The site on this target, a DUF2642 domain-containing protein from Paenibacillus, mixes exposed strand backbone with aromatic and aliphatic side chains, and charged residues lie close by. A binder has to cover the greasy surface while replacing the hydrogen bonds that the backbone would otherwise make with water. Nothing here has been measured: all structures and outcomes come from a model that predicts structure.

Target sequence: MNSSMQPMSHMPHPVVVYPVDPYVVEALKCLIGKPVVLETSRGRINGCIIEVKPDHVVLETNGRRFFVRISEIVWFMPI

Starting minibinder: SPALAGVPVPNLTVARRQLGALRKEKRGEPITAEERALFRGEPNPEQAREDLAFFEAYARRYPSPELNEIIAEFRELLQ

A model of the two together, with the target as the first chain:
């Protein structure tokens, strides 16, 4: 079975080298509660930032929540 | 009040990965599924030119050596 499981044995022991730029994460955190436009690899999403984690953001649009990986955000724009 | 309202903020880590994929395409080299996912469908110059215009607008307000390097690389690639 080839699922989404990530094997532990082939991972090095990195100093936390994260998939996203910490500057971007901090900038998005400053926008919690604010409306933004996200340009993503899957399209442009308008919404209000609800939550920011190191690897994703949660947007709310018309009562729906969207989980967007920060590594897929090409640019974002506060409104 | 949002200091960056109406100003697209680039994610430079993603931009560099997109540059790498576009260069491989120009050289006739295959790209990975992960590289392809950085774009809406297939890598294309029109999307890259739009992103470049946003990066240039941001750089006029908030220049940096890293951003200027990325802009120069996009310009060279898209000439």
């Amino acid at each position: 079975m080839n699922s989404s499981m990530q094997p532990m044995s082939h991972m090095p022991h990195p100093v936390v080298v994260y998939p996203v730029d910490p500057y971007v994460v901090e900038a998005l955190k400053c926008l919690i509660g604010k409306p933004v436009v996200l340009e993503t690899s899957r399209g442009r999403i308008n919404g209000c930032i609800i939550e920011v984690k190191p690897d994703h953001v949660v947007l709310e649009t018309n009562g729906r929540r969207f989980f967007v990986r920060i590594s897929e955000i090409v640019w974002f724009m506060p409104i | 009040s949002p200091a960056l309202a109406g100003v697209p903020v680039p994610n430079l880590t993603v931009a560099r990965r997109q540059l790498g994929a576009l260069r491989k395409e120009k050289r006739g080299e295959p790209i990975t599924a992960e590289e392809r996912a950085l774009f809406r469908g297939e890598p294309n110059p029109e999307q890259a030119r739009e992103d470049l215009a946003f990066f240039e607008a941001y750089a006029r307000r908030y220049p940096s050596p890293e951003l200027n390097e990325i802009i120069a690389e996009f310009r060279e690639l898209l000439q």

At the start, the binder's N-terminal loop runs along the target's V74 to P78, making backbone hydrogen bonds through G6, V9 and N11. Binder helix 1 rests on the target's S71 and V74, and helix 3 reaches its W75. Each variant changes the binder and is compared with the incumbent, the best design so far.

N11I ranks far worse than the starting design. The loop asparagine packs on the target's V24, hydrogen bonds to the backbone of I70 and I73, and pairs its own backbone with V74. With isoleucine, the model finds no reliable pose. A hydrocarbon side chain cannot replace the amide's hydrogen bonds, which probably anchor this end of the loop.

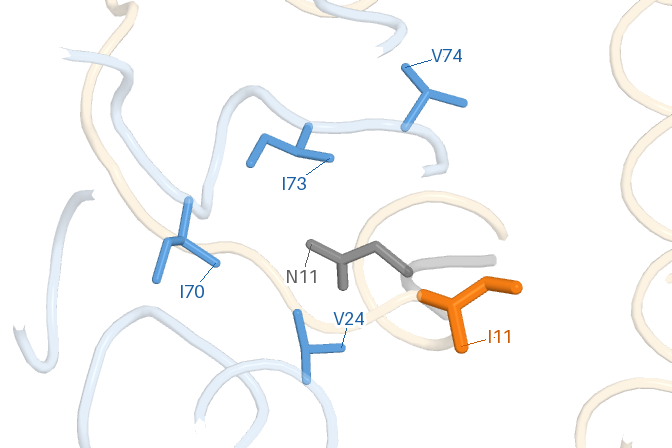
N11I laid onto the earlier pose, with the old side chain gray, the new one orange and target residues V24, I70, I73 and V74 blue. These views use one predicted model apiece and draw its polar contacts as dashes; a bond that most other predictions lack is treated as absent in the text.

With R40T, predicted affinity decreases. The arginine, in the loop after helix 2, forms a salt bridge with the target's E39 and lies against S41 and G43, though near the like-charged R44. Threonine makes only a hydrogen bond to the S41 backbone. Binder R17 gains contact with the target's Y18, but that apparently does not repay the lost charge and reach.

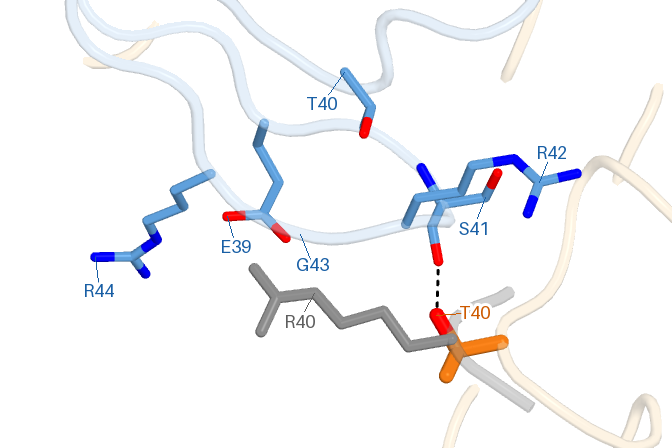
R40T beside target residues E39, S41, G43 and R44.

P8A comes out ahead in the prediction and becomes the incumbent. Alanine sits on the target's W75 and M77, as proline did, so the visible gains are in binder helix 3: D51 hydrogen bonds to W75, F55 packs against it, and F54 reaches M77. Removing the proline ring may let the loop relax and leave room for the helix to close in.

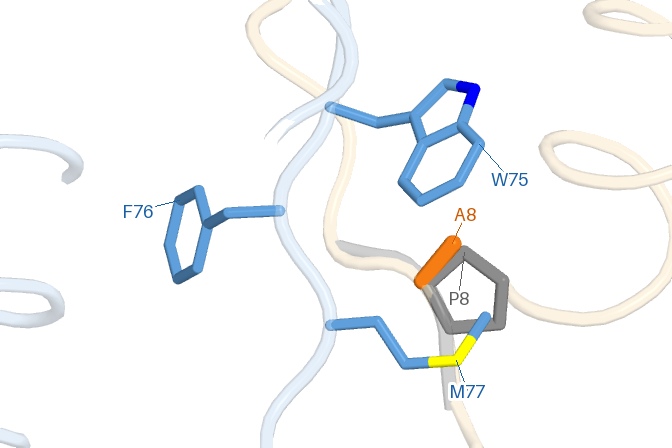
P8A with the target's W75, F76 and M77.

Next door in the loop, V7L ranks better and is carried forward along with P8A. Both valine and leucine only graze the target's F76, M77 and P78, and binder F55 loses a contact with V74. The contacts do not explain the gain.

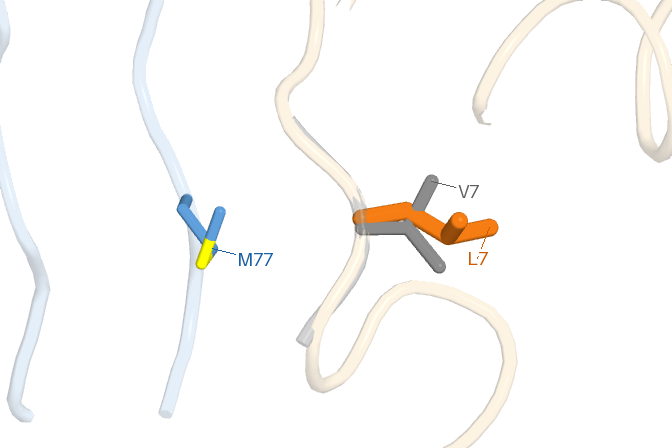
V7L near the target's M77.

G6I with V9R is far less likely to bind, by the model. Glycine's backbone hydrogen bond to the target's P78 disappears, and isoleucine finds no lasting partner. Arginine keeps valine's backbone bond and packing with F76 and adds V24 and A27. The loop seems to shift, as binder L7 meets the target's A27 and C30 and L4 meets K34. Meanwhile binder A8 and F55 leave W75, and F54 leaves M77. The new contacts appear to be a poor trade, though neither change can be blamed alone.

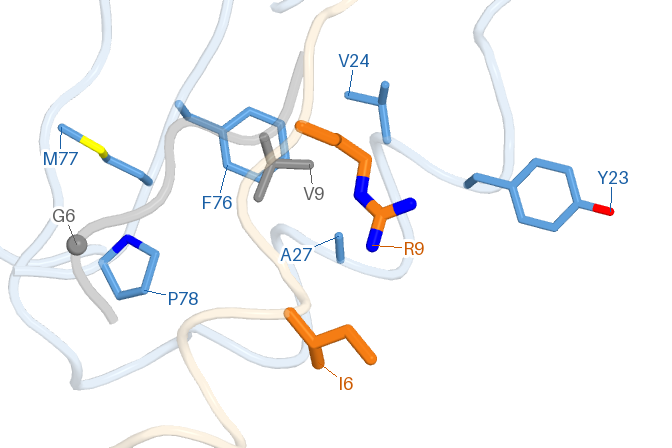
V9R and G6I among target residues V24, A27, F76, M77 and P78.

The predicted effect of F54I is negative. In helix 3, phenylalanine spans the target's W75 and M77, while isoleucine reaches only W75. Binder R40 also loses its hold on the target's S41 and R42. The smaller, branched side chain probably covers this patch less well than a flat ring.

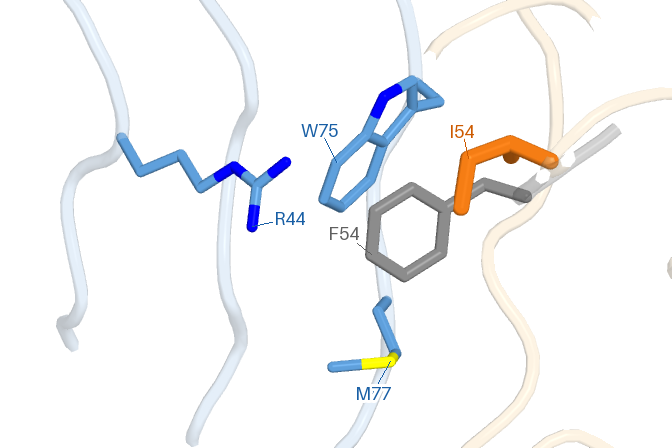
F54I facing the target's R44, W75 and M77.

D51E ranks about level with the incumbent and is not kept. This helix 3 aspartate hydrogen bonds to the target's W75 but sits near the like-charged E39. The longer glutamate gives up both and lies on V74. Binder R17 gains a hydrogen bond to the target's S71 backbone, while V14, Q18 and A37 lose contacts. Gains and losses may simply cancel.

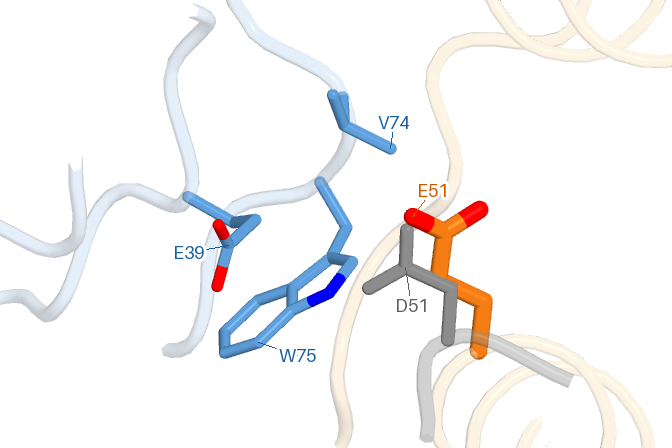
D51E with target residues E39, V74 and W75.

Combining G6F and R17F puts the variant far behind in the prediction. Glycine had paired with the backbone of the target's P78, whereas R17, in helix 1, had no persistent contact. The variant has no dependable pose. A bulky ring may not fit where glycine lies, but the second change prevents a firm assignment.

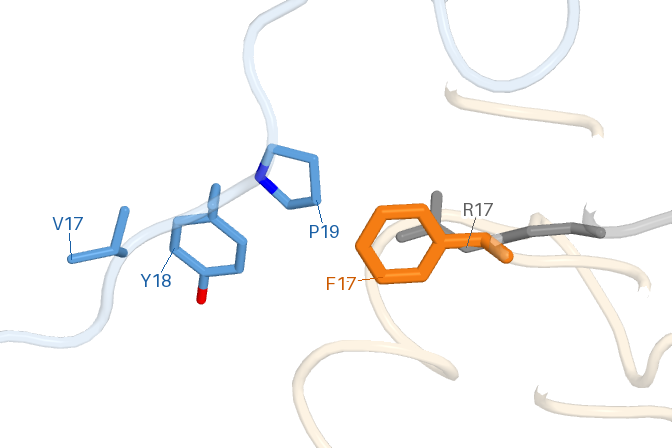
R17F near the target's V17, Y18 and P19.

E34D leaves predicted affinity essentially unchanged. The glutamate in helix 2 has no regular partner, while aspartate packs against and hydrogen bonds to the target's Y18. This peripheral contact seems to add little, and the incumbent stays.

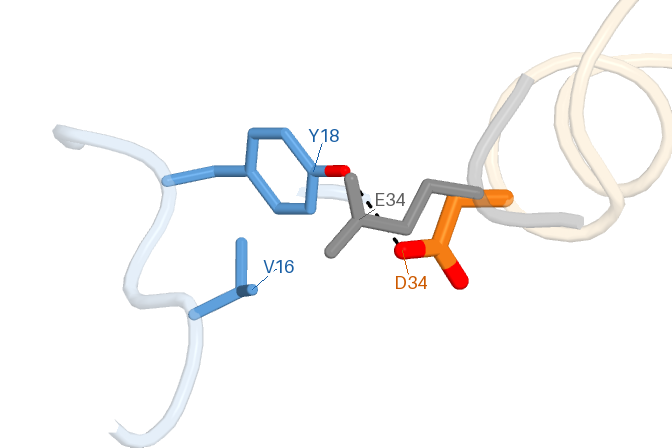
E34D beside the target's V16 and Y18.

V9I together with P10R ranks far worse. Valine had packed on the target's F76 and paired with its backbone, and proline had only brushed V24, V74 and W75. The model can no longer place the binder with confidence. Extra bulk at position 9 or the loss of proline's rigidity could each disturb the loop, and this variant cannot separate them.

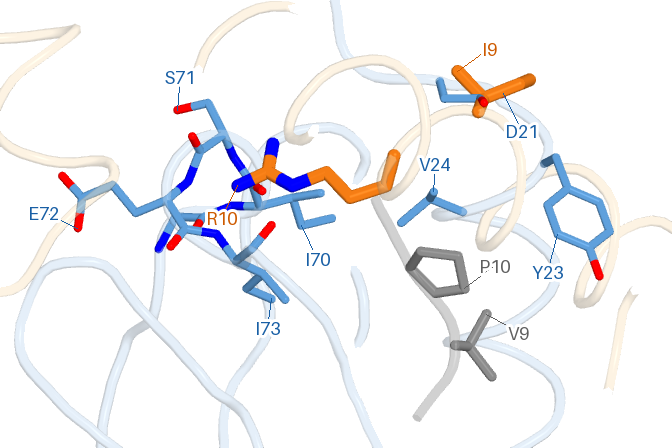
P10R and V9I laid onto the earlier pose, near target residues D21, Y23, V24 and R69 to I73.

The predicted effect of E50M is neutral, and the change is dropped. Methionine gives up the helix 3 salt bridge to the target's R44 and finds no replacement, while binder D51 gains packing on W75. The bridge looks dispensable, perhaps because water competes well for exposed charges.

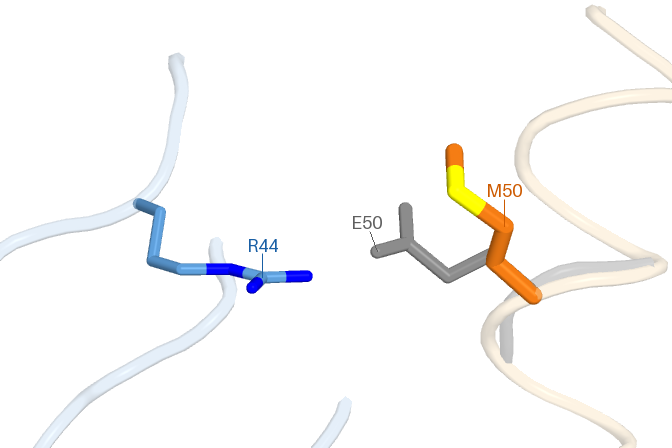
E50M and the target's R44.

With V9R and V14L, predicted affinity decreases sharply. In the incumbent, V9 lies on the target's F76, and V14 in helix 1 fits against S71, I73 and V74. No trustworthy pose remains once both are enlarged. Crowding is a plausible cause, but although V9R has now appeared in two poor variants, it had a companion change each time.

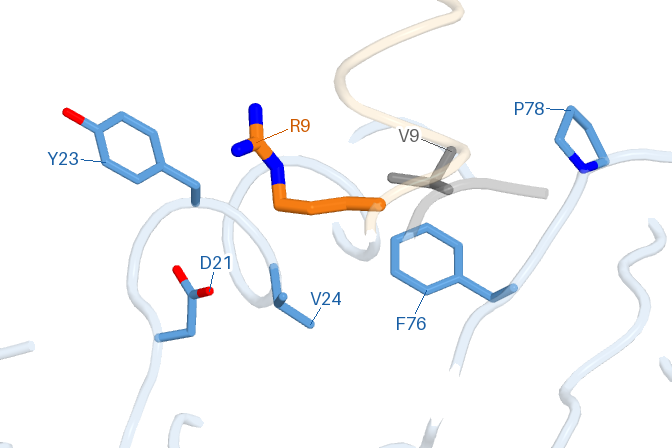
V9R among the target's D21, Y23, V24, F76 and P78.

A8I comes out far behind in the prediction. Isoleucine touches the target's M77 as well as W75, where the incumbent's alanine touches just W75. Elsewhere, however, binder V14 loses I73, Q18 loses V74, and A37 loses its hydrogen bond to S41. Since alanine also beats proline here, the likely reading is that a larger side chain props the rest of the binder away from the target.

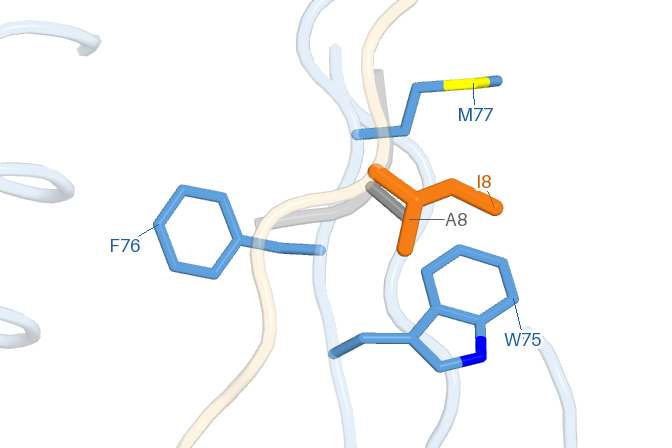
A8I against target residues W75, F76 and M77.

E34A paired with F55I is less likely to bind, by the model. Position 34 has no stable contact before or after. In helix 3, phenylalanine had packed on the target's W75 and isoleucine does not, and helix 1 also loses contacts with I73 and V74. The missing ring is the more natural suspect, although it is not tested alone.

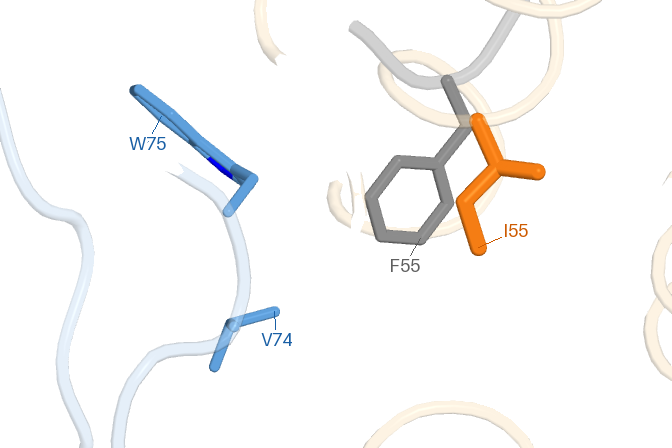
F55I near the target's V74 and W75.

A37V makes no real difference to the ranking and is set aside. This helix 2 position hydrogen bonds to the target's S41 through its backbone, which valine can do as well as alanine. Valine adds contact with the target's E72, while binder R40 loses its backbone bond to S41.

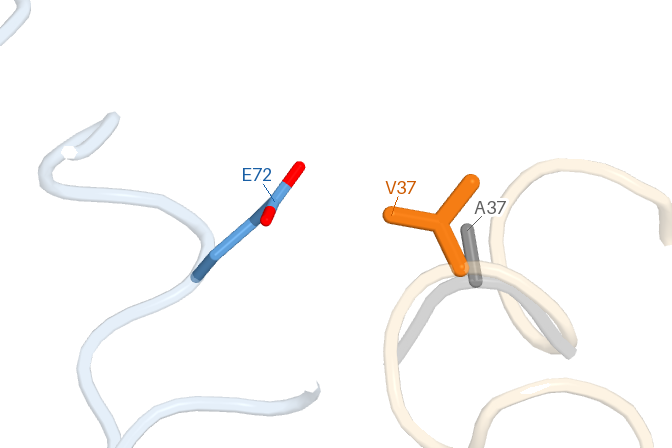
A37V next to the target's E72.

E34Q draws level with the incumbent in the prediction and does not replace it. Glutamine rests on the target's Y18, where glutamate had no consistent contact. As with aspartate, reaching this tyrosine brings no evident benefit, and the negative charge seems unnecessary.

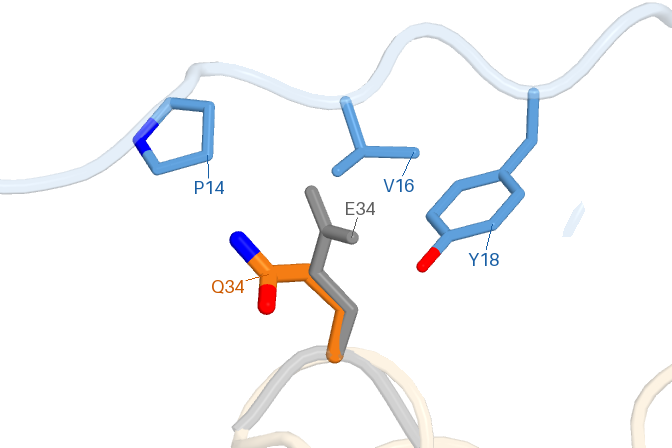
E34Q with the target's P14, V16 and Y18.

For N11Y, the predicted effect is strongly negative. Asparagine's hydrogen bonds to the backbone of the target's I70, I73 and V74 give way to an uncertain pose. Tyrosine can donate a hydrogen bond, but from the far end of a large ring. Taken with N11I, this suggests that the site needs a side chain that is both short and polar.

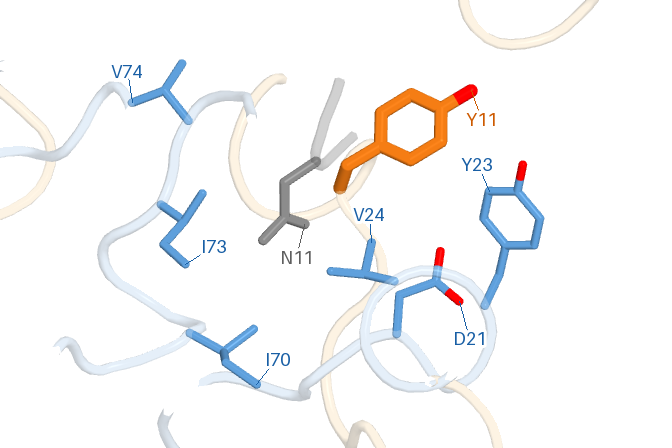
N11Y laid onto the earlier pose, among target residues V24, I70, I73 and V74.

F54D ranks far worse. Aspartate hardly reaches the target's W75 and misses M77, both of which phenylalanine covered, and binder R40 again comes away from S41 and R42. The order of phenylalanine, then isoleucine, then aspartate fits a patch that prefers a broad hydrophobic surface and tolerates charge poorly.

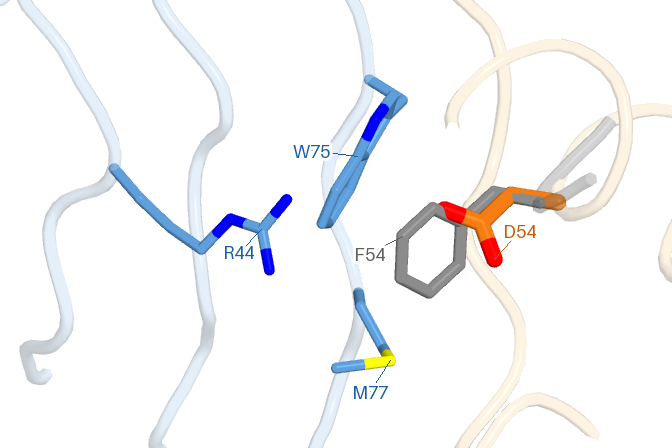
F54D facing target residues R44, W75 and M77.

With A3V and A5P, predicted affinity increases, and the variant becomes the incumbent. Near the binder's N-terminus, A3 had no settled contact, whereas valine packs on the target's helical A27 and L31. Proline only skims P78 and I79, much as alanine skimmed P78. Binder L4 leaves P78, and D51 gains packing on W75. Valine may supply new hydrophobic contact while proline stiffens the loop, but the credit belongs to the pair.

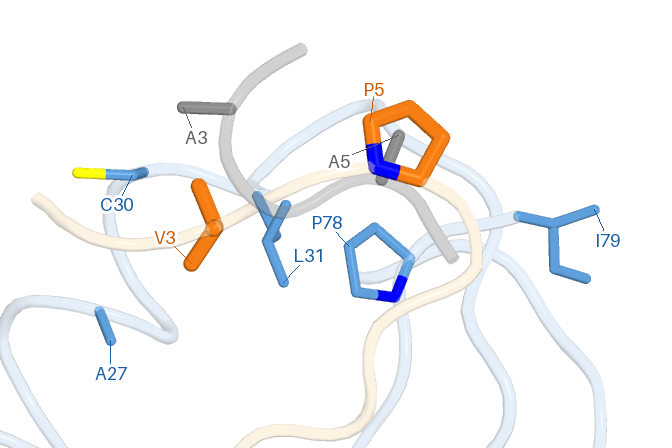
A3V and A5P, with the old binder laid onto the new pose, near the target's A27, C30, L31, P78 and I79.

That variant is the best overall. It carries A3V, A5P, V7L and P8A, all in the N-terminal loop, ranks far better than the start, and has a confidently predicted interface.

Final design: SPVLPGLAVPNLTVARRQLGALRKEKRGEPITAEERALFRGEPNPEQAREDLAFFEAYARRYPSPELNEIIAEFRELLQ

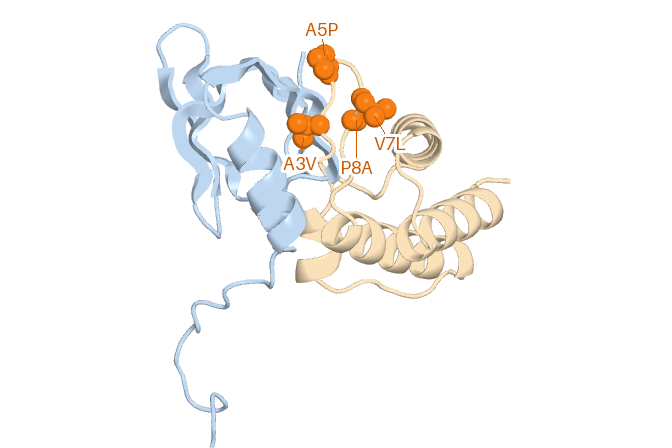
The whole final complex, with the target pale blue, the binder pale orange and the side chains that differ from the start as orange spheres.

The predictions favor a binder whose loop pairs with the backbone of the target's V74, F76 and P78. Binder position 11 is best left as asparagine, to hydrogen bond with the backbone of I70 and I73, and position 8 does best with a small alanine over W75. G6, V9 and V14 are safest unchanged, though the evidence against enlarging them comes only from paired changes. Leucine is favored at position 7, as is the combination of V3 and P5, with the valine on the target's A27 and L31.

Beyond the loop, the model prefers an aromatic ring against the target's W75 at binder position 54 and probably at 55, and arginine over threonine at 40. Positions 34, 37, 50 and 51 tolerate the single changes tried without gaining from them. The things to avoid are bulk at position 8, a hydrophobic or large residue at 11, a negative charge at 54, and any new contact that comes at the cost of the packing around the target's V74 and W75.